# Editing a minibinder against an Actinomycetes peptidase-domain protein

The target is a Peptidase S24/S26A/S26B/S26C domain-containing protein from Actinomycetes.

Target sequence: MGLARVTGVSMCPTLAPGDRLLVRYAAPVRPGDLVLARFPDGVLAVKRAAEPRLLPDGGEGWWLLSDDPHAGVDSRHRGPVAASAVAGVVLARVWPRPRWFGHRA

Starting binder: QAELVARYISKKEIGGTIITEMIFPNDNIEGVYYLFKFFYDLKTKRYYYKVDRIDEDEYERLRAAAQ

A model of the two together, with the target as the first chain:
Amino acid sequence: MGLARVTGVSMCPTLAPGDRLLVRYAAPVRPGDLVLARFPDGVLAVKRAAEPRLLPDGGEGWWLLSDDPHAGVDSRHRGPVAASAVAGVVLARVWPRPRWFGHRA
Amino acid sequence: QAELVARYISKKEIGGTIITEMIFPNDNIEGVYYLFKFFYDLKTKRYYYKVDRIDEDEYERLRAAAQ
């Protein structure tokens, strides 16, 4: 478990800068989940895991999208992202305005 | 973009529930801090959480107690 702070606008209107998110590390990813992903330059970003995809090498990946279609770099620009780059699933915004995003068991 | 911001305080299991505690400051208001508690019921697999404001003395006590 961890808390992440949103610092950009690529997931607007779903998320806004300053939102604190509850992240479950190493959780199974399902289509439609919000995820925290780590990119090669060390940057963390929140994206929506739209659907599973095979990487060019045949490995497991995800088509990751910004919720704002006009902001941020996502799979529309760079192709599928390795599943190993997904650090965890965003379960909820916990502050300032609480909202649950994940599926209930 | 995002960044990891919370200081981890504890994680423990009580009666089939995992309880995780973290603290974080307000971005803009000095002296305002929050205690986040997350509850995971291992039997039902349901989650819930609460966020409570705490003062600086409690924040510092919790921070000093954490590893």
């Amino acid at each position: 478990m961890g808390l992440a702070r949103v610092t950009g606008v690529s997931m607007c209107p779903t998320l806004a800068p300053g939102d604190r998110l509850l992240v479950r590390y190493a959780a199974p990813v399902r289509p439609g989940d919000l995820v925290l992903a780590r990119f090669p330059d060390g940057v963390l970003a929140v994206k929506r895991a739209a659907e599973p995809r095979l990487l060019p090498d045949g490995g497991e990946g995800w088509w990751l999208l910004s919720d704002d279609p006009h902001a941020g770099v996502d799979s529309r620009h760079r192709g599928p992202v390795a599943a190993s780059a997904v650090a965890g699933v965003v379960l909820a915004r916990v502050w300032p305005r609480p909202r649950w995003f994940g599926h209930r068991a | 973009q995002a960044e990891l911001v919370a200081r981890y305080i504890s994680k423990k299991e009580i009666g089939g529930t995992i309880i995780t505690e973290m603290i974080f400051p307000n971005d803009n208001i000095e002296g305002v801090y929050y205690l986040f508690k997350f509850f995971y019921d291992l039997k039902t697999k349901r989650y819930y959480y609460k966020v409570d404001r705490i003062d600086e003395d409690e924040y510092e006590r919790l921070r000093a107690a954490a590893q």

However believable they look, all the structures and binding effects here are computed, not measured.

## A6P

To start with a basic question, what does A6P do to affinity for the target?

It sharply reduces predicted affinity. Binder A6, in the first strand, makes no steady target contact, yet with proline there the binder cannot be reliably placed on the target. Proline lacks a backbone NH and fits poorly within strands, so it probably disrupts this strand's pairing with the target. The starting design remains the baseline.

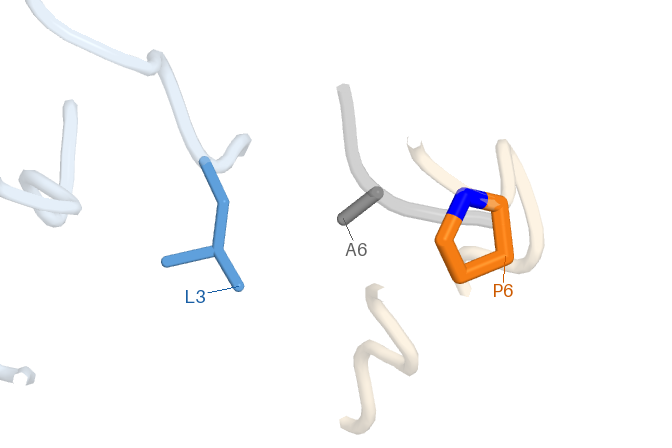
A6P is overlaid on the earlier design's pose near target L3, with the old side chain gray, the new one orange and the target blue. Throughout, dashed lines are the polar contacts of just the one model drawn; the text counts only contacts that most of the models share.

## Y49F

Does Y49F weaken or strengthen binding?

It is predicted to strengthen it greatly. In the binder's fifth strand, F49 keeps the tyrosine's contacts with target A92, V94, P98 and W100 but gives up its hydrogen bond to the R93 backbone. Binder Q1 also loses a backbone bond to target G8. This largely nonpolar patch may prefer a ring with no hydroxyl to strip of water. The mutant becomes the baseline.

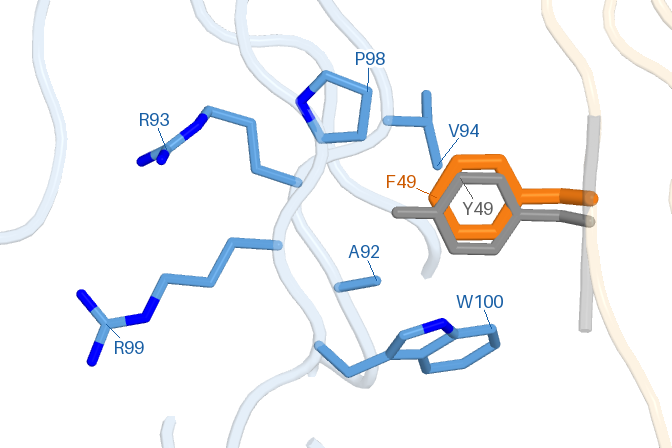
Y49F is shown among target A92, R93, V94, P98, R99 and W100.

## F38N

Would you expect F38N to destabilise the complex?

Yes, it is predicted to be less stable. Binder F38, in the fourth strand, rests against target M1 and L22, whereas asparagine reaches only M1. Despite new contacts elsewhere, binder V5 also loses its backbone bond to target L3. A polar amide probably suits this greasy surface poorly, and the edit is dropped.

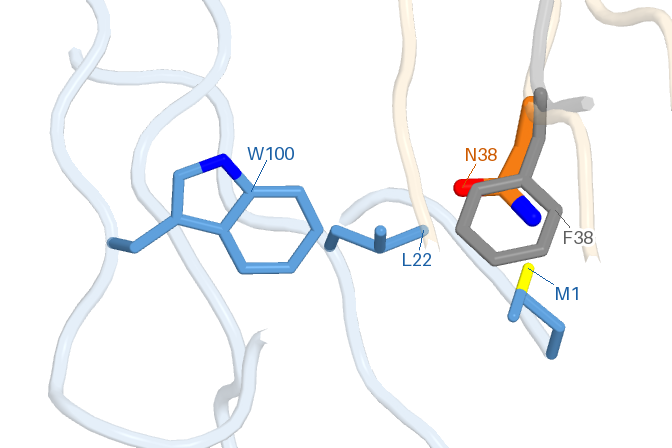
F38N is shown with target M1, L22 and W100.

## Q1S/F38V/Y48S

After Q1S/F38V/Y48S, how well does the binder bind?

Far less well, by prediction. At the binder's N-terminus, S1 keeps the hydrogen bonds to target T7 but loses V43. Binder V38 holds target L22 but not M1, and fifth-strand position 48 only grazes target W100 either way. Binder R46 comes near target R104, which may repel it, but no single edit can be blamed. The baseline stands.

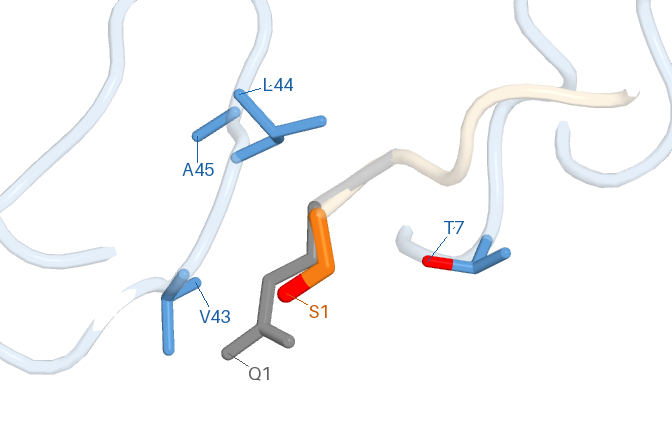
Q1S is shown with target T7, V43, L44 and A45.

## Q1S/Y8P/F36L

What does Q1S/Y8P/F36L do to affinity?

It raises predicted affinity. Binder S1 loses target V43 but adds a backbone bond to G8. In a binder loop, P8 meets target M1, where Y8 had no lasting contact. In the fourth strand, binder L36 keeps target L3 and V94 while losing L22. Binder A6 also gains a backbone bond to target L3, so longer strand pairing may explain the gain, though the credit cannot be divided. All three edits enter the baseline.

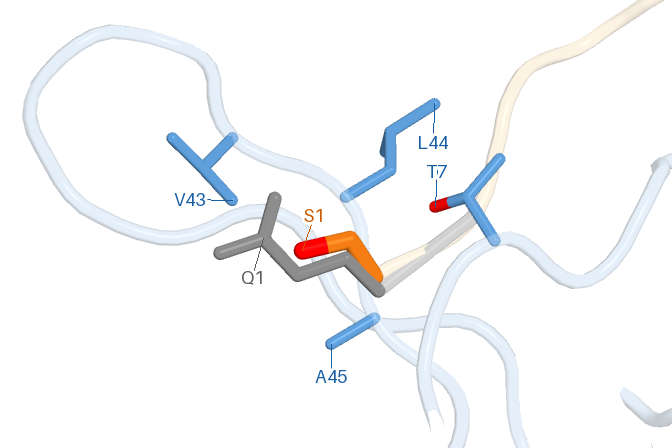
Q1S appears beside target T7, V43, L44 and A45.

## V5E

Does V5E strengthen binding or weaken it?

It weakens modelled binding. Binder V5, in the first strand, lies against target L3, A4 and R5. Glutamate gains a salt bridge to target R20 but loses A4, and binder L36 parts from target L3. The charge pair probably fails to repay the loss of a nonpolar, strand-favoring side chain. V5 stays.

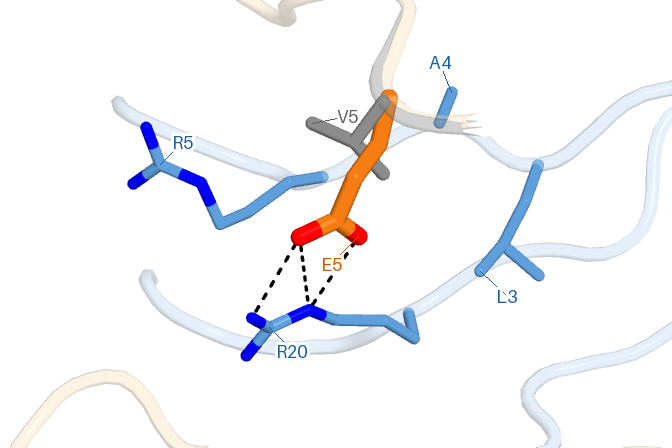
V5E is shown with target L3, A4, R5 and R20.

## E3R/F24Y/F49N

Should we expect E3R/F24Y/F49N to destabilise the complex?

Yes, severely: the prediction finds no trustworthy bound arrangement. In the baseline, binder E3 forms a salt bridge with target R5, which arginine would probably repel. Binder F24, in the third strand, covers target L3, R20 and W95, and binder F49 covers target A92, V94 and P98, so those edits bring polar groups to largely nonpolar sites. Any of the three could be responsible, and none is kept.

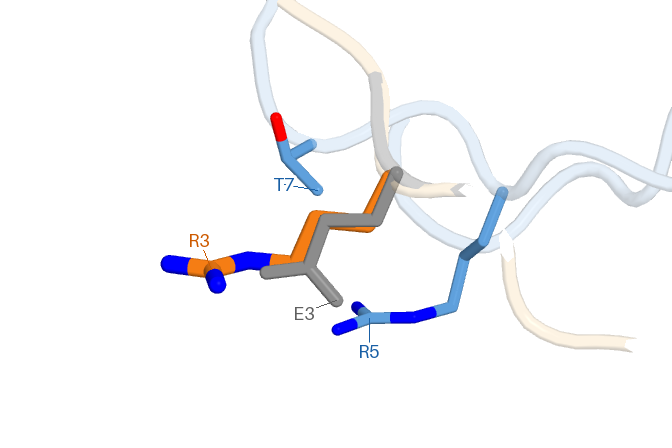
E3R is shown with target R5 and T7.

## A2M/D27E/F38V

With A2M/D27E/F38V, how well does the binder bind?

About as well as before, by prediction. Binder A2 bonds to the target through its backbone, while methionine adds broad packing against target A4, R5, V6, L21, L36 and L44 through V46. In a binder loop, E27 preserves D27's salt bridges to target R5 and R20. Binder V38 keeps target M1 and L22 but loses L91. Some packing elsewhere disappears, and binder R46 nears target R104, so gains and losses may cancel. The baseline is unchanged.

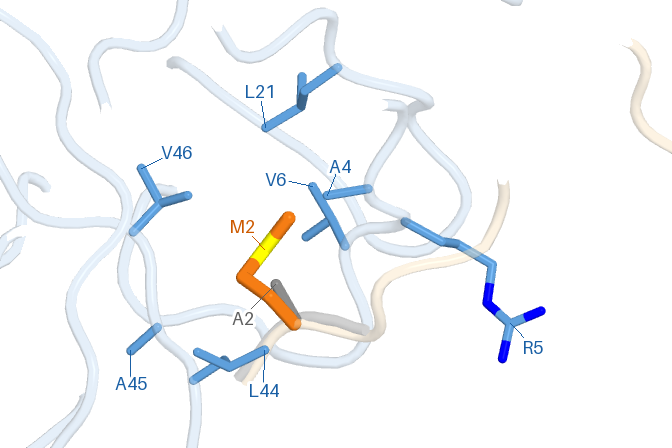
A2M is shown among target A4, R5, V6, L21, L44, A45 and V46.

## Y48S

What does Y48S alone do to affinity?

It leaves predicted affinity about the same. Binder Y48 has no steady target contact, and serine merely brushes target W100, so the ring seems to contribute little to this interface. The edit is not carried forward.

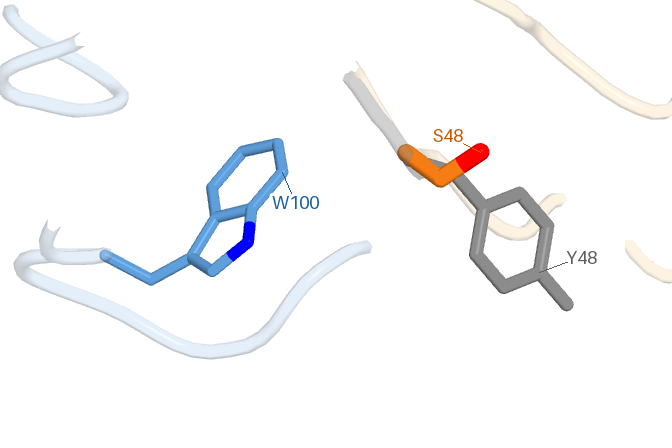
Y48S is shown near target W100.

## D27W

Does D27W weaken or strengthen binding?

It is predicted to weaken it. Tryptophan lies against target R5 and R20 but cannot form the salt bridges that binder D27 makes with them. A new contact between binder N26 and target W95 does not make up the difference. These arginines apparently prefer a negative charge to bulk, and D27 stays.

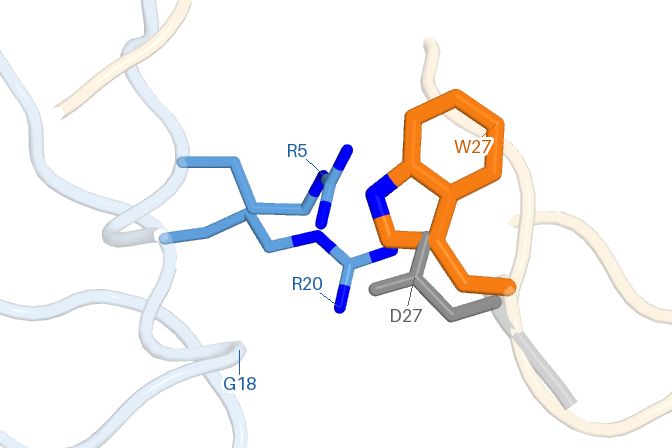
D27W is shown with target R5, G18 and R20.

## F38V

Would you expect F38V by itself to destabilise the complex?

No, it is predicted to stabilise it. Valine keeps target M1 and L22 and cedes L91 to binder Y47. Binder T20 and Y47 gain contact with target M1, although binder M22 and L36 lose target L3. Unlike asparagine, valine is nonpolar and favors strands, and its small size may let neighbors close in. The earlier mutants containing F38V show no such gain, so the surrounding sequence matters. This mutant becomes the baseline.

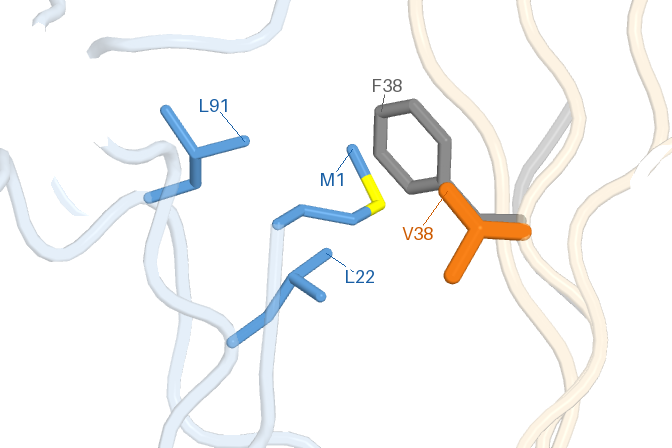
F38V is shown with target M1, L22 and L91.

## S1Q/L4F/F24I

After S1Q/L4F/F24I, how well does the binder bind?

Less well, in the model. Binder Q1 regains target V43, and F4, in the first strand, meets target Y25, L36 and L44 just as leucine does. Binder I24 keeps target R20 and W95 but loses L3, which binder M22 and L36 now touch. Binder Y34 and V51 lose target W95 and V94, respectively. Looser packing there may be the cost, though the edits cannot be separated. The baseline holds.

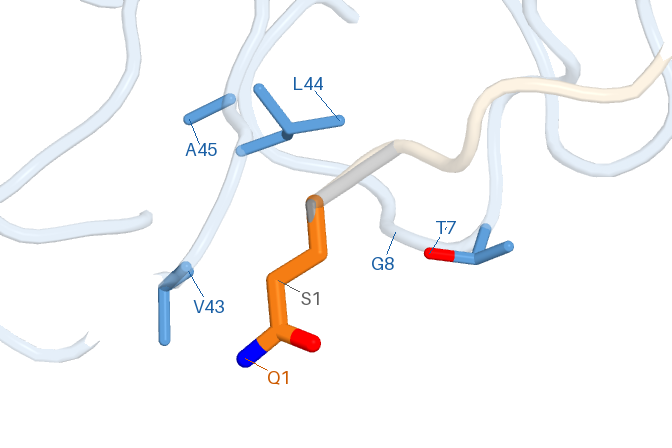
S1Q is shown with target T7, G8, V43, L44 and A45.

## S1M

What does S1M do to affinity?

It leaves computed affinity essentially alone. Methionine adds contact with target V43 and keeps the hydrogen bonds to T7 and G8. Those bonds use the binder's backbone, which may be why the side chain matters little. S1 stays.

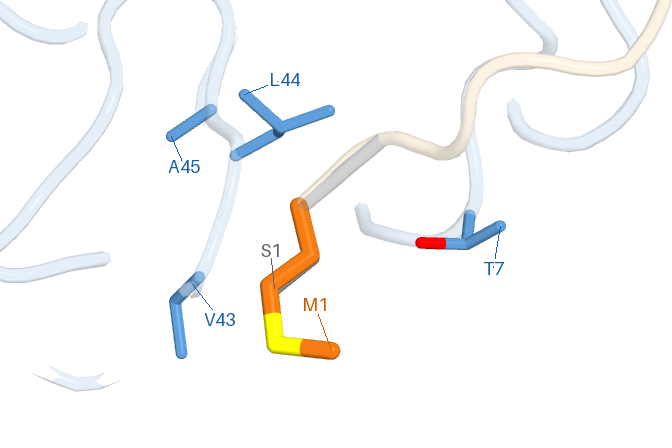
S1M is shown with target T7, V43, L44 and A45.

## P8V/L36V/V51I

Does P8V/L36V/V51I strengthen or weaken binding?

It greatly weakens predicted binding. Binder V8 scarcely reaches target M1, where P8 sits snugly, and binder T20 and M22 lose M1 too. Binder V36 still touches target V94, but fifth-strand position 51 shifts from target V94 to W95. Uncovering M1 is a plausible cause, although no edit is tested alone. None is kept.

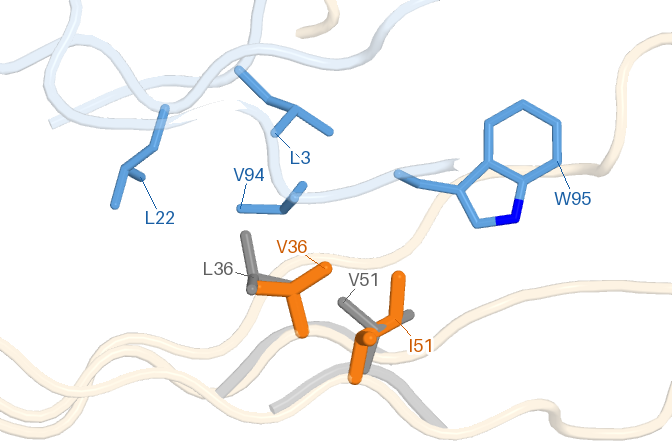
V51I and L36V are shown with target L3, L22, V94 and W95.

## N26D

Would N26D be expected to destabilise the complex?

No, predicted stability stays about the same. Whether asparagine or aspartate, this binder loop residue only skims target W95, and the new charge finds no salt-bridge partner. The baseline keeps N26.

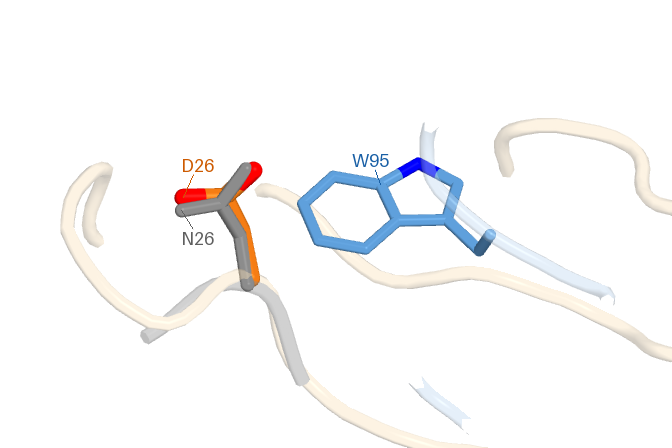
N26D is shown near target W95.

## N26W

After N26W, how well does the binder bind?

It is predicted to bind less well. Tryptophan settles against target W95, which binder N26 hardly reaches, so the contacts do not explain the loss. Perhaps the loop accommodates small polar residues such as asparagine and aspartate more easily than a bulky ring. The edit is dropped.

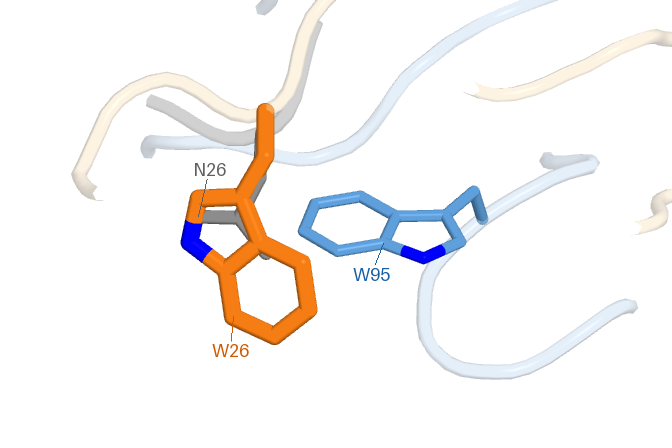
N26W is shown beside target W95.

## The design with Q1S/Y8P/F36L/F38V/Y49F

The best design carries these five edits. Its interface is modelled with confidence, and it is predicted to bind far better than the start.

Final binder: SAELVARPISKKEIGGTIITEMIFPNDNIEGVYYLLKVFYDLKTKRYYFKVDRIDEDEYERLRAAAQ

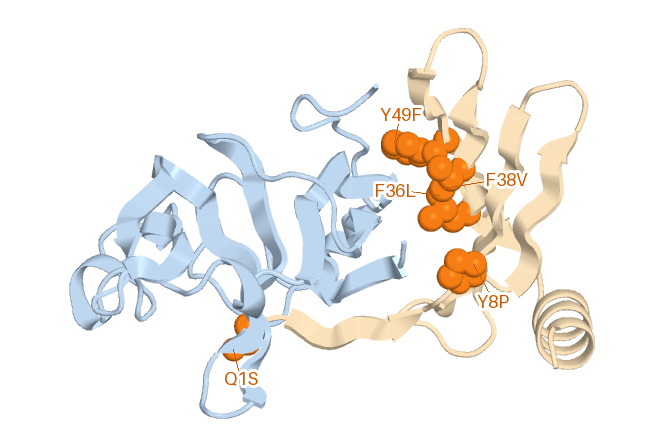
The whole final complex is shown with the target pale blue, the binder pale orange and side chains that differ from the start as orange spheres.

## What does this target want from a binder?

The predictions favor backbone pairing from binder positions 1 to 6 to target L3, R5, T7, G8 and L44. Position 1 tolerates different side chains, while position 5 does better with valine than glutamate. Acidic residues at binder 3 and 27 complement target R5, with 27 also reaching R20; the evidence is more direct for 27.

The rest of the favored interface is mostly nonpolar. Phenylalanine at binder 49, against target A92, V94, P98 and W100, gives the largest single-edit gain, and valine at 38 suits target M1 and L22. Binder P8 on target M1, binder F24 on target L3 and W95, and binder L36 and V51 on target V94 also appear useful, though they are tested only in combinations.

The predictions argue against proline within the pairing strand, polar groups at 38 or 49, and tryptophan at 26 or 27. An added contact is not enough by itself: several mutants gain packing or a salt bridge and are still predicted to bind no better.